# Reading the interface of a minibinder against a TnsA N-terminal domain

Target, the TnsA endonuclease N-terminal domain-containing protein from Alphaproteobacteria (possibly one domain of the full protein): MIHWESQIERDMIKLLEFDPAVLRYAEQPTPMKYLQNGKQRQYTPDFLVETRSGLSVIEVKPAAHLTKEPFCSLLPVIREYYDGQNIPFSVMTDVEIRREPRLANISLILRYQRQNVSLLKIHKVLDLLVLSPCAADELLDQLRSTELTFFDLCAMIAKGLLWTDIDQKFDAKSILYRPDGG

Starting binder, a 64-residue helical minibinder: MEEEFRKAVRSIARELTEIFGFSEEEYEELLDILFSKFTAEDYATNKEFLRDVYNVFEKFKKSR

Predicted complex (target, then binder):
């Protein structure tokens, strides 16, 4: 039986994979050692994340567990430890990680993140978007001769070649933009 | 790896050259520009690498 926290952690990985600011990440990095009642204890955060601005650490916790012990009492100790290293520490919960339709959209887009899209397809899509954004189904219709697919559009979003509002359900009616508002 | 990066950049430059009908001299010029702006580390870690390469190409195309 898969643990609930393990499932939330898997969803957090999708967010890290999708986020263009994330260069690398590691699961369960080096533990923090601390003393409790004279005994040495360990805390292992869920993720160490590298971005262009440096390292950060993320703990994934169900929102219902934020006020429960031992985590509630341990949190200030964790924050002080990472503050001393100038490493931002944050707690991400299922409420934010699993909000919809964003998680479903990210999951769909990431399925095609490794799909090759020809430079000809990329050129023709971006050329159509020079003057205005366009719905996905309209792009597919106008570029039918190239055999452009909806999954090519997913791949382009994952690669940063297109932007769409992932807080709205991603489907054939979604409006696609050049990056930077194109 | 440096070899994979260089191979990828050459492949992108060649394909763009063929799509737009650029000369061999223009291909070499584009290649020099791309190698001056990107590194193997960019290729390995930047999820937007292809987008960034394409932006550089767009400027190159406009300067013709």
């Amino acid at each position: 039986m898969i643990h609930w926290e393990s499932q939330i952690e898997r969803d957090m990985i999708k967010l890290l994979e999708f986020d263009p600011a994330v260069l690398r990440y590691a699961e369960q990095p080096t533990p923090m050692k601390y003393l409790q009642n004279g005994k040495q204890r360990q805390y292992t955060p869920d993720f160490l994340v590298e971005t262009r601005s440096g390292l950060s650490v993320i703990e994934v916790k169900p929102a219902a567990h934020l006020t429960k012990e031992p985590f509630c009492s341990l949190l200030p100790v964790i924050r002080e430890y990472y503050d001393g290293q100038n490493i931002p520490f944050s707690v991400m919960t299922d409420v934010e990680i699993r909000r919809e339709p964003r998680l479903a959209n990210i999951s769909l887009i990431l399925r095609y993140q490794r799909q090759n899209v020809s430079l000809l397809k990329i050129h023709k899509v971006l050329d159509l978007l020079v003057l205005s954004p366009c719905a996905a189904d309209e792009l597919l219709d106008q570029l039918r001769s190239t055999e452009l697919t909806f999954f090519d559009l997913c791949a382009m979003i994952a690669k940063g070649l297109l932007w769409t509002d992932i807080d709205q359900k991603f489907d054939a009616k979604s409006i696609l933009y050049r990056p930077d508002g194109g | 790896m440096e070899e994979e990066f260089r191979k990828a950049v050459r492949s992108i430059a060649r394909e763009l050259t063929e799509i737009f009908g650029f000369s061999e001299e223009e291909y070499e010029e584009l290649l020099d520009i791309l190698f001056s702006k990107f590194t193997a580390e960019d290729y390995a870690t930047n999820k937007e690498f292809l987008r960034d390469v394409y932006n550089v190409f767009e400027k190159f195309k406009k300067s013709r």

TnsA is best known as part of the machinery that moves Tn7-like transposons. The structures here are computed, not measured, and so is every gain, loss or tie in the ranking.

The starting design met the target along three helices and a loop. From helix 1, Ile12, Glu15, Leu16 and Ile19 sat against target Leu119, and Phe20 against target His123. On helix 3, Glu41 formed a salt bridge with target Arg24, while Thr45 lay on target Leu23. In the loop, the Lys47 side chain hydrogen-bonded to the target backbone at Leu16, Glu17, Asp19 and Val22. On helix 4, Leu50, Arg51 and Tyr54 covered a mostly apolar stretch that included target Ile122, Leu126, Leu161 and Pro179.

## Helix 3, the loop and helix 1

Round 1 made two mutations to the starting design: isoleucine in place of Glu41 and glycine in place of Lys47. The pair ranked about level with its parent, so the starting design remained the best design so far. Neither new residue kept a steady target contact, so the salt bridge to Arg24 and the loop's hydrogen bonds both went. The binder also settled in a different pose, and the contacts don't explain why the ranking held.

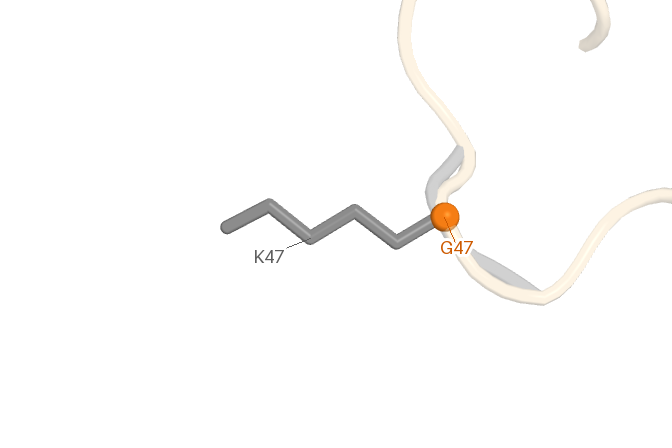
Glycine in place of Lys47, with the old side chain gray and the new one orange; no target residue, which would be blue, is close enough to be drawn. Only one of the repeated predictions is pictured each time, with dashes for its possible hydrogen bonds; some don't hold up in repeat predictions, and the text doesn't count them.

Round 2 put lysine in place of Arg10 on helix 1. Predicted affinity fell sharply, and the mutation was dropped. Arg10 had no steady contact with the target, and the swap kept the positive charge. The model no longer placed the binder with confidence, and nothing in the contacts says why.

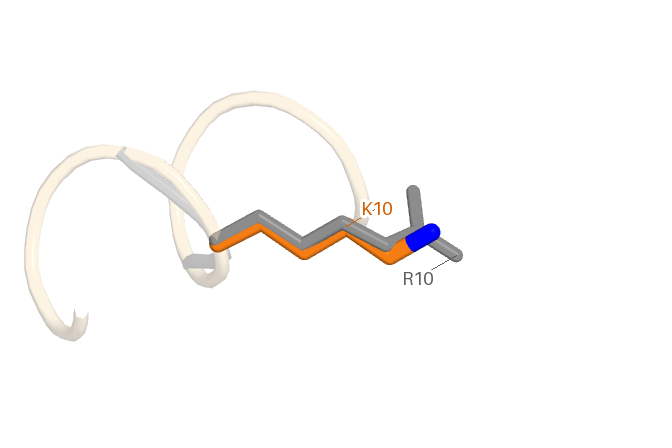
Lysine in place of Arg10, with no target residue close enough to be drawn.

## The loop and the start of helix 4

Round 3 placed tryptophan where Leu50 had been, at the start of helix 4. This version was predicted to bind more weakly, and Leu50 stayed. Leucine had been resting on target Ile122 and Leu161, whereas the tryptophan variant had no reliable predicted placement. A likely reason is size: tryptophan is also apolar, but much bulkier.

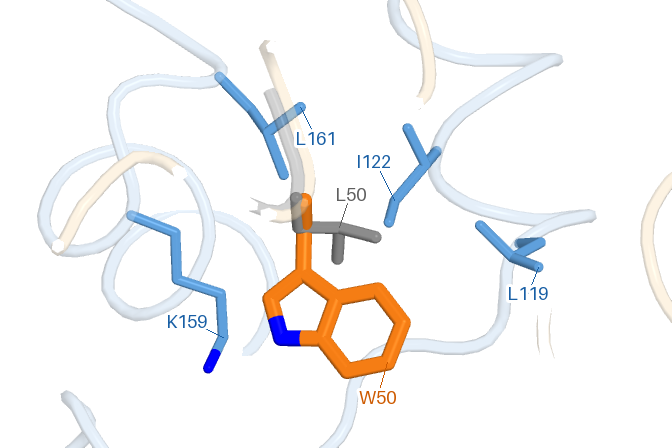
Tryptophan in place of Leu50, near target Leu119, Ile122, Lys159 and Leu161.

Round 4 combined arginine in place of Lys47 with methionine in place of Leu50. Predicted binding was far weaker, and the best design so far was unchanged. Arginine kept the positive charge and methionine stayed apolar, yet the binder's placement became uncertain. Because the two mutations came together, neither can be blamed alone.

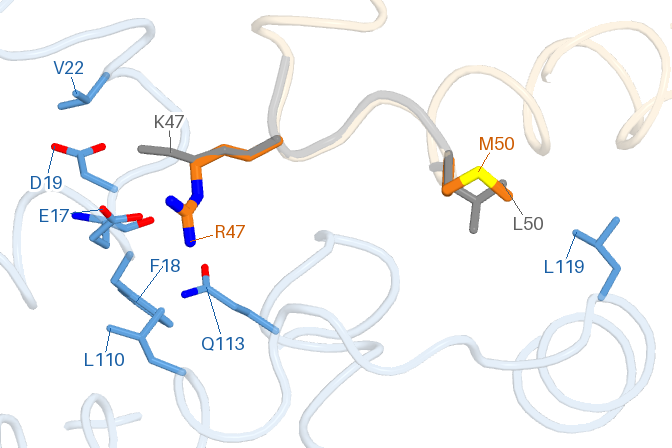
Arginine in place of Lys47 and methionine in place of Leu50, near target Glu17, Phe18, Asp19, Val22, Leu110, Gln113 and Leu119.

Round 5 put leucine in place of Arg51 on helix 4. It ranked better and became the best design so far. Leu51 kept the contacts with target Leu161 and Pro179 and gave up the one with Gly160. Nearby, Thr45 now also reached target Arg24, although Leu50 lost its contact with Ile122. The inference is that an apolar side chain suited these apolar neighbors.

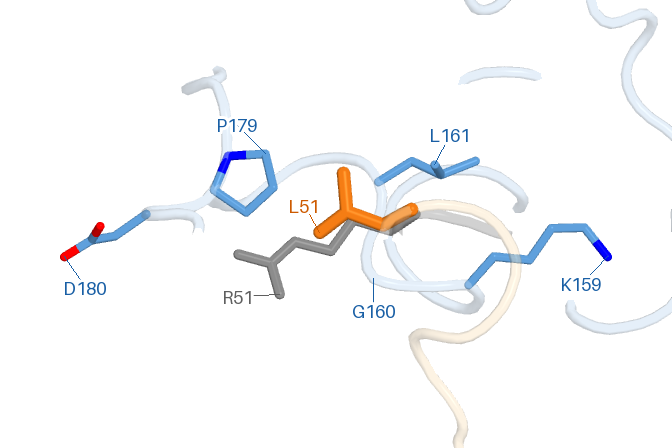
Leucine in place of Arg51, near target Lys159, Gly160, Leu161, Pro179 and Asp180.

Round 6 tried lysine in place of that new Leu51. The change was predicted to weaken binding, so leucine was kept. The binder moved to another pose, in which Lys51 lay against target Glu147 instead of Leu161 and Pro179. Opposite charges make that new contact reasonable, but it did not make up for the change as a whole.

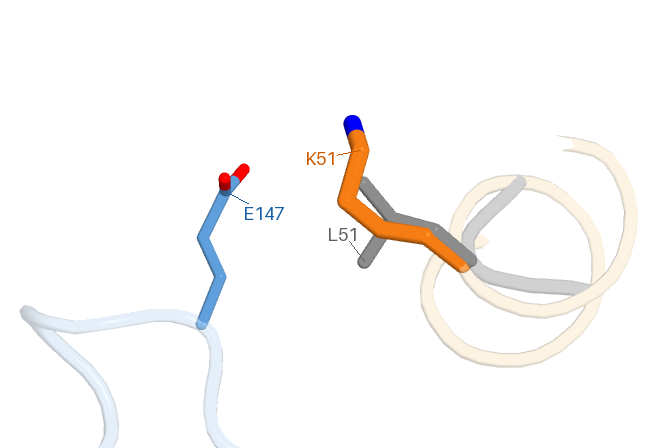
Lysine in place of Leu51, near target Glu147.

## Further along helix 4, and helix 3

Round 7 put phenylalanine in place of Tyr54, removing only the hydroxyl group. Predicted binding was stronger, and the mutation was carried forward. The hydrogen bond to target His123 disappeared, but Phe54 stayed against His123 and Leu126 and added Leu119 and Ile122. Leu50 also picked up Leu119. In this version of the binder, the added apolar contact probably outweighed the lost hydrogen bond.

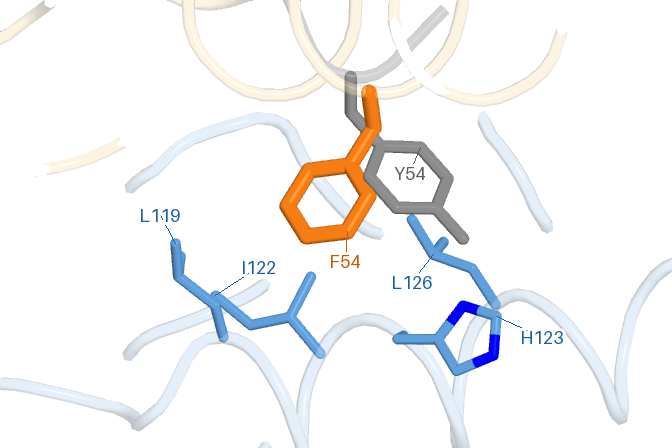
Phenylalanine in place of Tyr54, near target Leu119, Ile122, His123 and Leu126.

Round 8 made two mutations: tyrosine in place of Thr45 on helix 3, and arginine in place of Leu51, restoring the original residue there. The pair ranked better and became the best design so far. Tyr45 sat against target Arg24, without threonine's contact with Leu23, and Arg51 regained Gly160 while holding Leu161 and Pro179. An aromatic ring is a good partner for arginine's positive charge, but this round alone can't divide the gain between the two mutations.

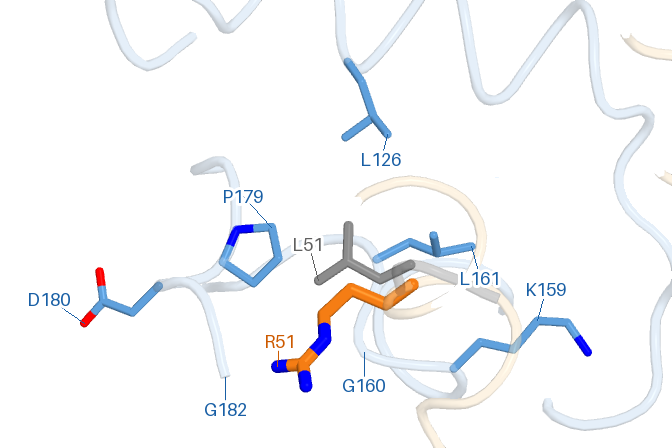
Arginine in place of Leu51, near target Leu126, Lys159, Gly160, Leu161, Pro179, Asp180 and Gly182.

## Helix 1, the loop and helix 4

Round 9 paired tyrosine in place of Phe20 on helix 1 with asparagine in place of Lys47. Predicted affinity dropped a long way, and neither mutation was kept. Phe20 had been against target His123; in a changed pose, Tyr20 met target Ala172 instead. Asn47 made no steady contact, so the loop's hydrogen bonds to the target backbone were gone. The two effects can't be separated here.

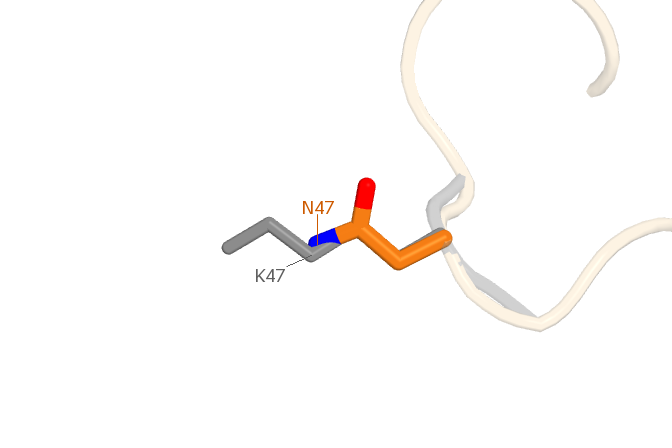
Asparagine in place of Lys47, with no target residue close enough to be drawn.

Round 10 put alanine in place of Lys47 and threonine in place of Arg51. The double mutant ranked worse, leaving the best design so far as it was. Ala47 is too short and apolar to replace lysine's hydrogen bonds. Thr51 left Gly160, Leu161 and Pro179 for target Glu147 as the whole binder shifted. Again, the blame can't be assigned to one position.

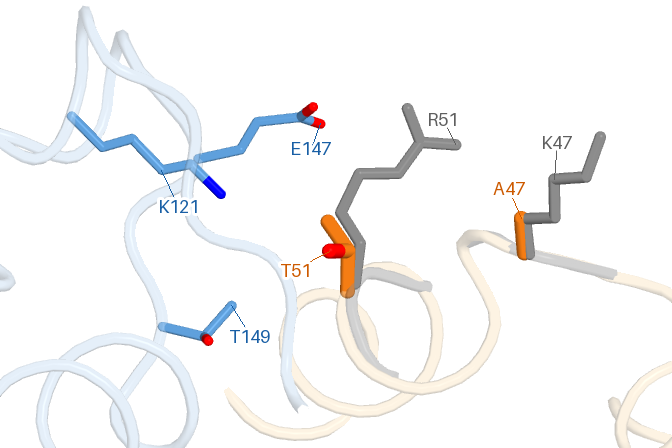
Threonine in place of Arg51 and alanine in place of Lys47, near target Lys121, Glu147 and Thr149.

Round 11 returned tyrosine to position 54, in place of Phe54. This version was predicted to bind more tightly and was carried forward. Tyr54 recovered its hydrogen bond to target His123 and touched Ile122 and Leu126, at the cost of Leu119. Farther along helix 4, Glu58 gained a salt bridge with target Arg178. Since the opposite swap had helped in round 7, the value of the hydroxyl seems to depend on the residues around it, which by now included Tyr45 and Arg51.

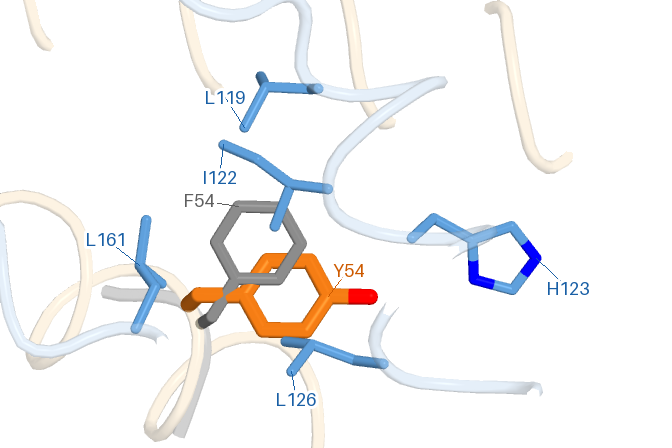
Tyrosine in place of Phe54, near target Leu119, Ile122, His123, Leu126 and Leu161.

## Around target Arg24 and His123

Round 12 put serine in place of Tyr45. It ranked far worse, so tyrosine stayed. Serine only grazed target Val22, Leu23 and Arg24, where tyrosine had rested firmly on Arg24. The probable cause is the loss of the large aromatic ring.

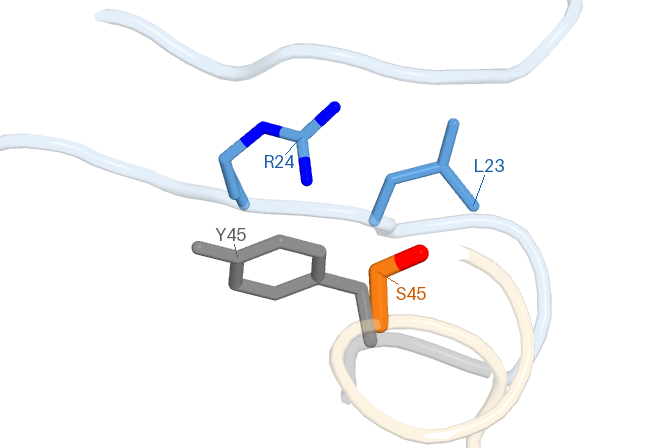
Serine in place of Tyr45, near target Leu23 and Arg24.

Round 13 put phenylalanine in place of Arg51. Predicted binding was much weaker, and Arg51 was retained. Arginine had covered Gly160, Leu161 and Pro179, but with phenylalanine the binder had no dependable pose. Since leucine had been accepted here earlier, apolar character alone is unlikely to be the problem; the stiff, bulky ring may be.

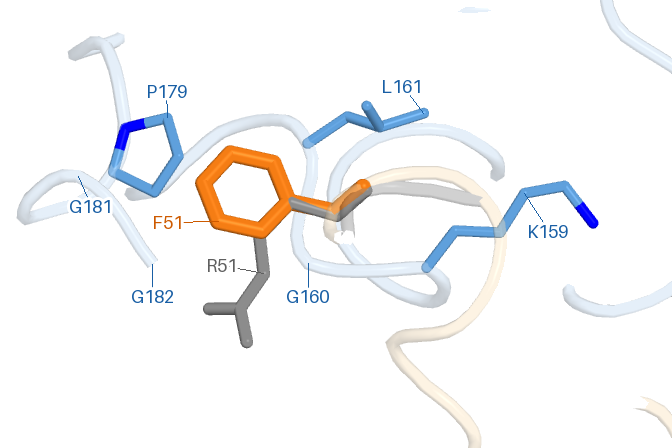
Phenylalanine in place of Arg51, near target Lys159, Gly160, Leu161, Pro179, Gly181 and Gly182.

Round 14 combined aspartate in place of Glu41 with leucine in place of Tyr54. The pair was predicted to bind more weakly, and the best design so far stood. Glu41 had by then only a light touch on Arg24, and Asp41 had no steady contact. Leu54 lost the hydrogen bond to His123 and made only slight contact with Leu119, Ile122 and Leu161, while the salt bridge from Glu58 to Arg178 also vanished. The larger contact loss was at position 54, though the round doesn't isolate it.

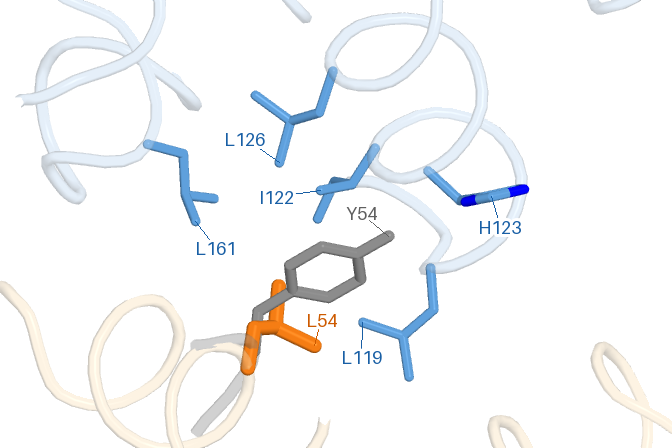
Leucine in place of Tyr54, near target Leu119, Ile122, His123, Leu126 and Leu161.

Round 15 tested glutamate in place of Tyr45. Predicted affinity fell heavily, and the mutation was rejected. Glu45 did form a salt bridge with target Arg24, as its charge would suggest. That evidently did not replace what the aromatic ring provided in the model.

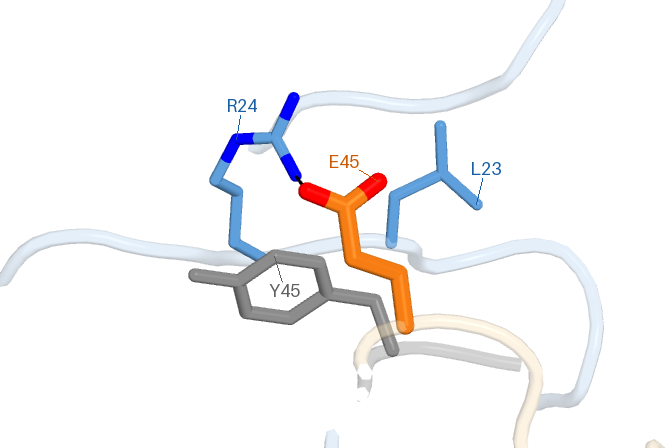
Glutamate in place of Tyr45, near target Leu23 and Arg24.

## The loop at position 47

Round 16 put glutamine in place of Lys47, this time as a single mutation. It ranked far worse, and lysine stayed. Lys47 had hydrogen-bonded to the backbone of target Leu16, Asp19 and Val22 and lain against Glu17. Gln47 held none of this, and the pose changed. Glutamine is polar but uncharged, so lysine's positive charge may matter beside the acidic Glu17 and Asp19.

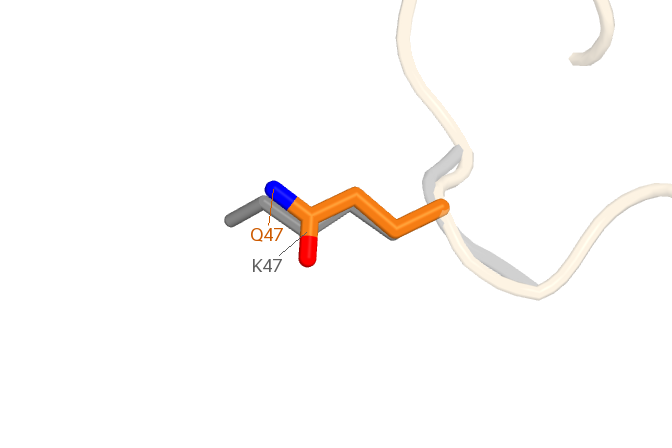
Glutamine in place of Lys47, with no target residue close enough to be drawn.

Round 17 put leucine in place of Lys47. Predicted binding was again far weaker, and the mutation was not kept. Leucine can't form side-chain hydrogen bonds, and it had no steady contact in a pose that had shifted once more.

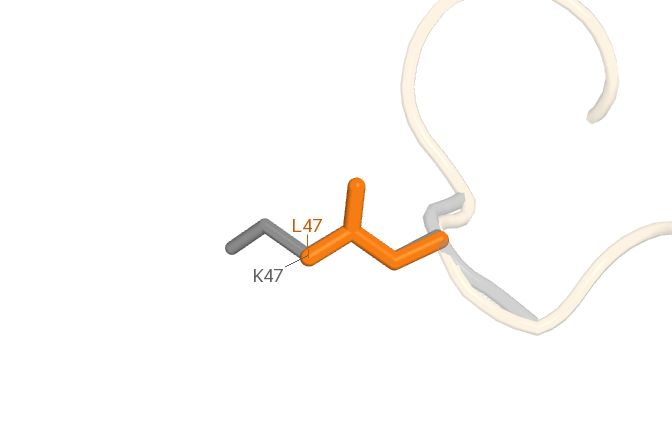
Leucine in place of Lys47, with no target residue close enough to be drawn.

The overall best was therefore the design from round 11: MEEEFRKAVRSIARELTEIFGFSEEEYEELLDILFSKFTAEDYAYNKEFLRDVYNVFEKFKKSR

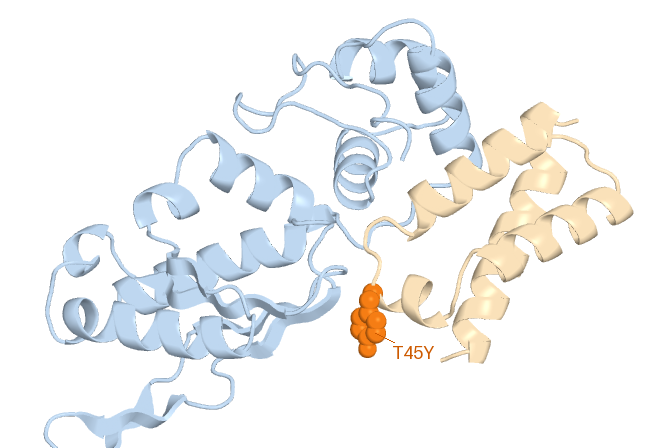
The whole final complex, with the target pale blue, the binder pale orange and the side chain that differs from the start, Tyr45, as orange spheres.

## What this target wants from a binder

Positions 51 and 54 changed and then changed back, so the final design differs from the start only by tyrosine in place of Thr45. It ranked far better than the start, which makes this the clearest lesson: the predictions favor an aromatic side chain against target Arg24. Serine and glutamate there both ranked far worse.

Position 47 favors lysine, reaching the target backbone around Leu16 to Val22. Glutamine and leucine each failed alone in the final design. Glycine's tie came in the starting design, alongside another mutation, so it is a weak exception.

On helix 4, position 50 favors leucine over tryptophan; methionine was tried only in a pair. Position 51 suits arginine in the final design. Leucine helped earlier but was never retried beside Tyr45, and phenylalanine is best avoided. Position 54 favors an aromatic residue near His123, with tyrosine preferred in the final setting. Leucine there looks poor, though it was tested only with a second mutation.

Helix 1 should keep its apolar face on Leu119 and Leu120, which no round tested directly. Arg10 is also worth leaving alone, even though its contacts don't show why.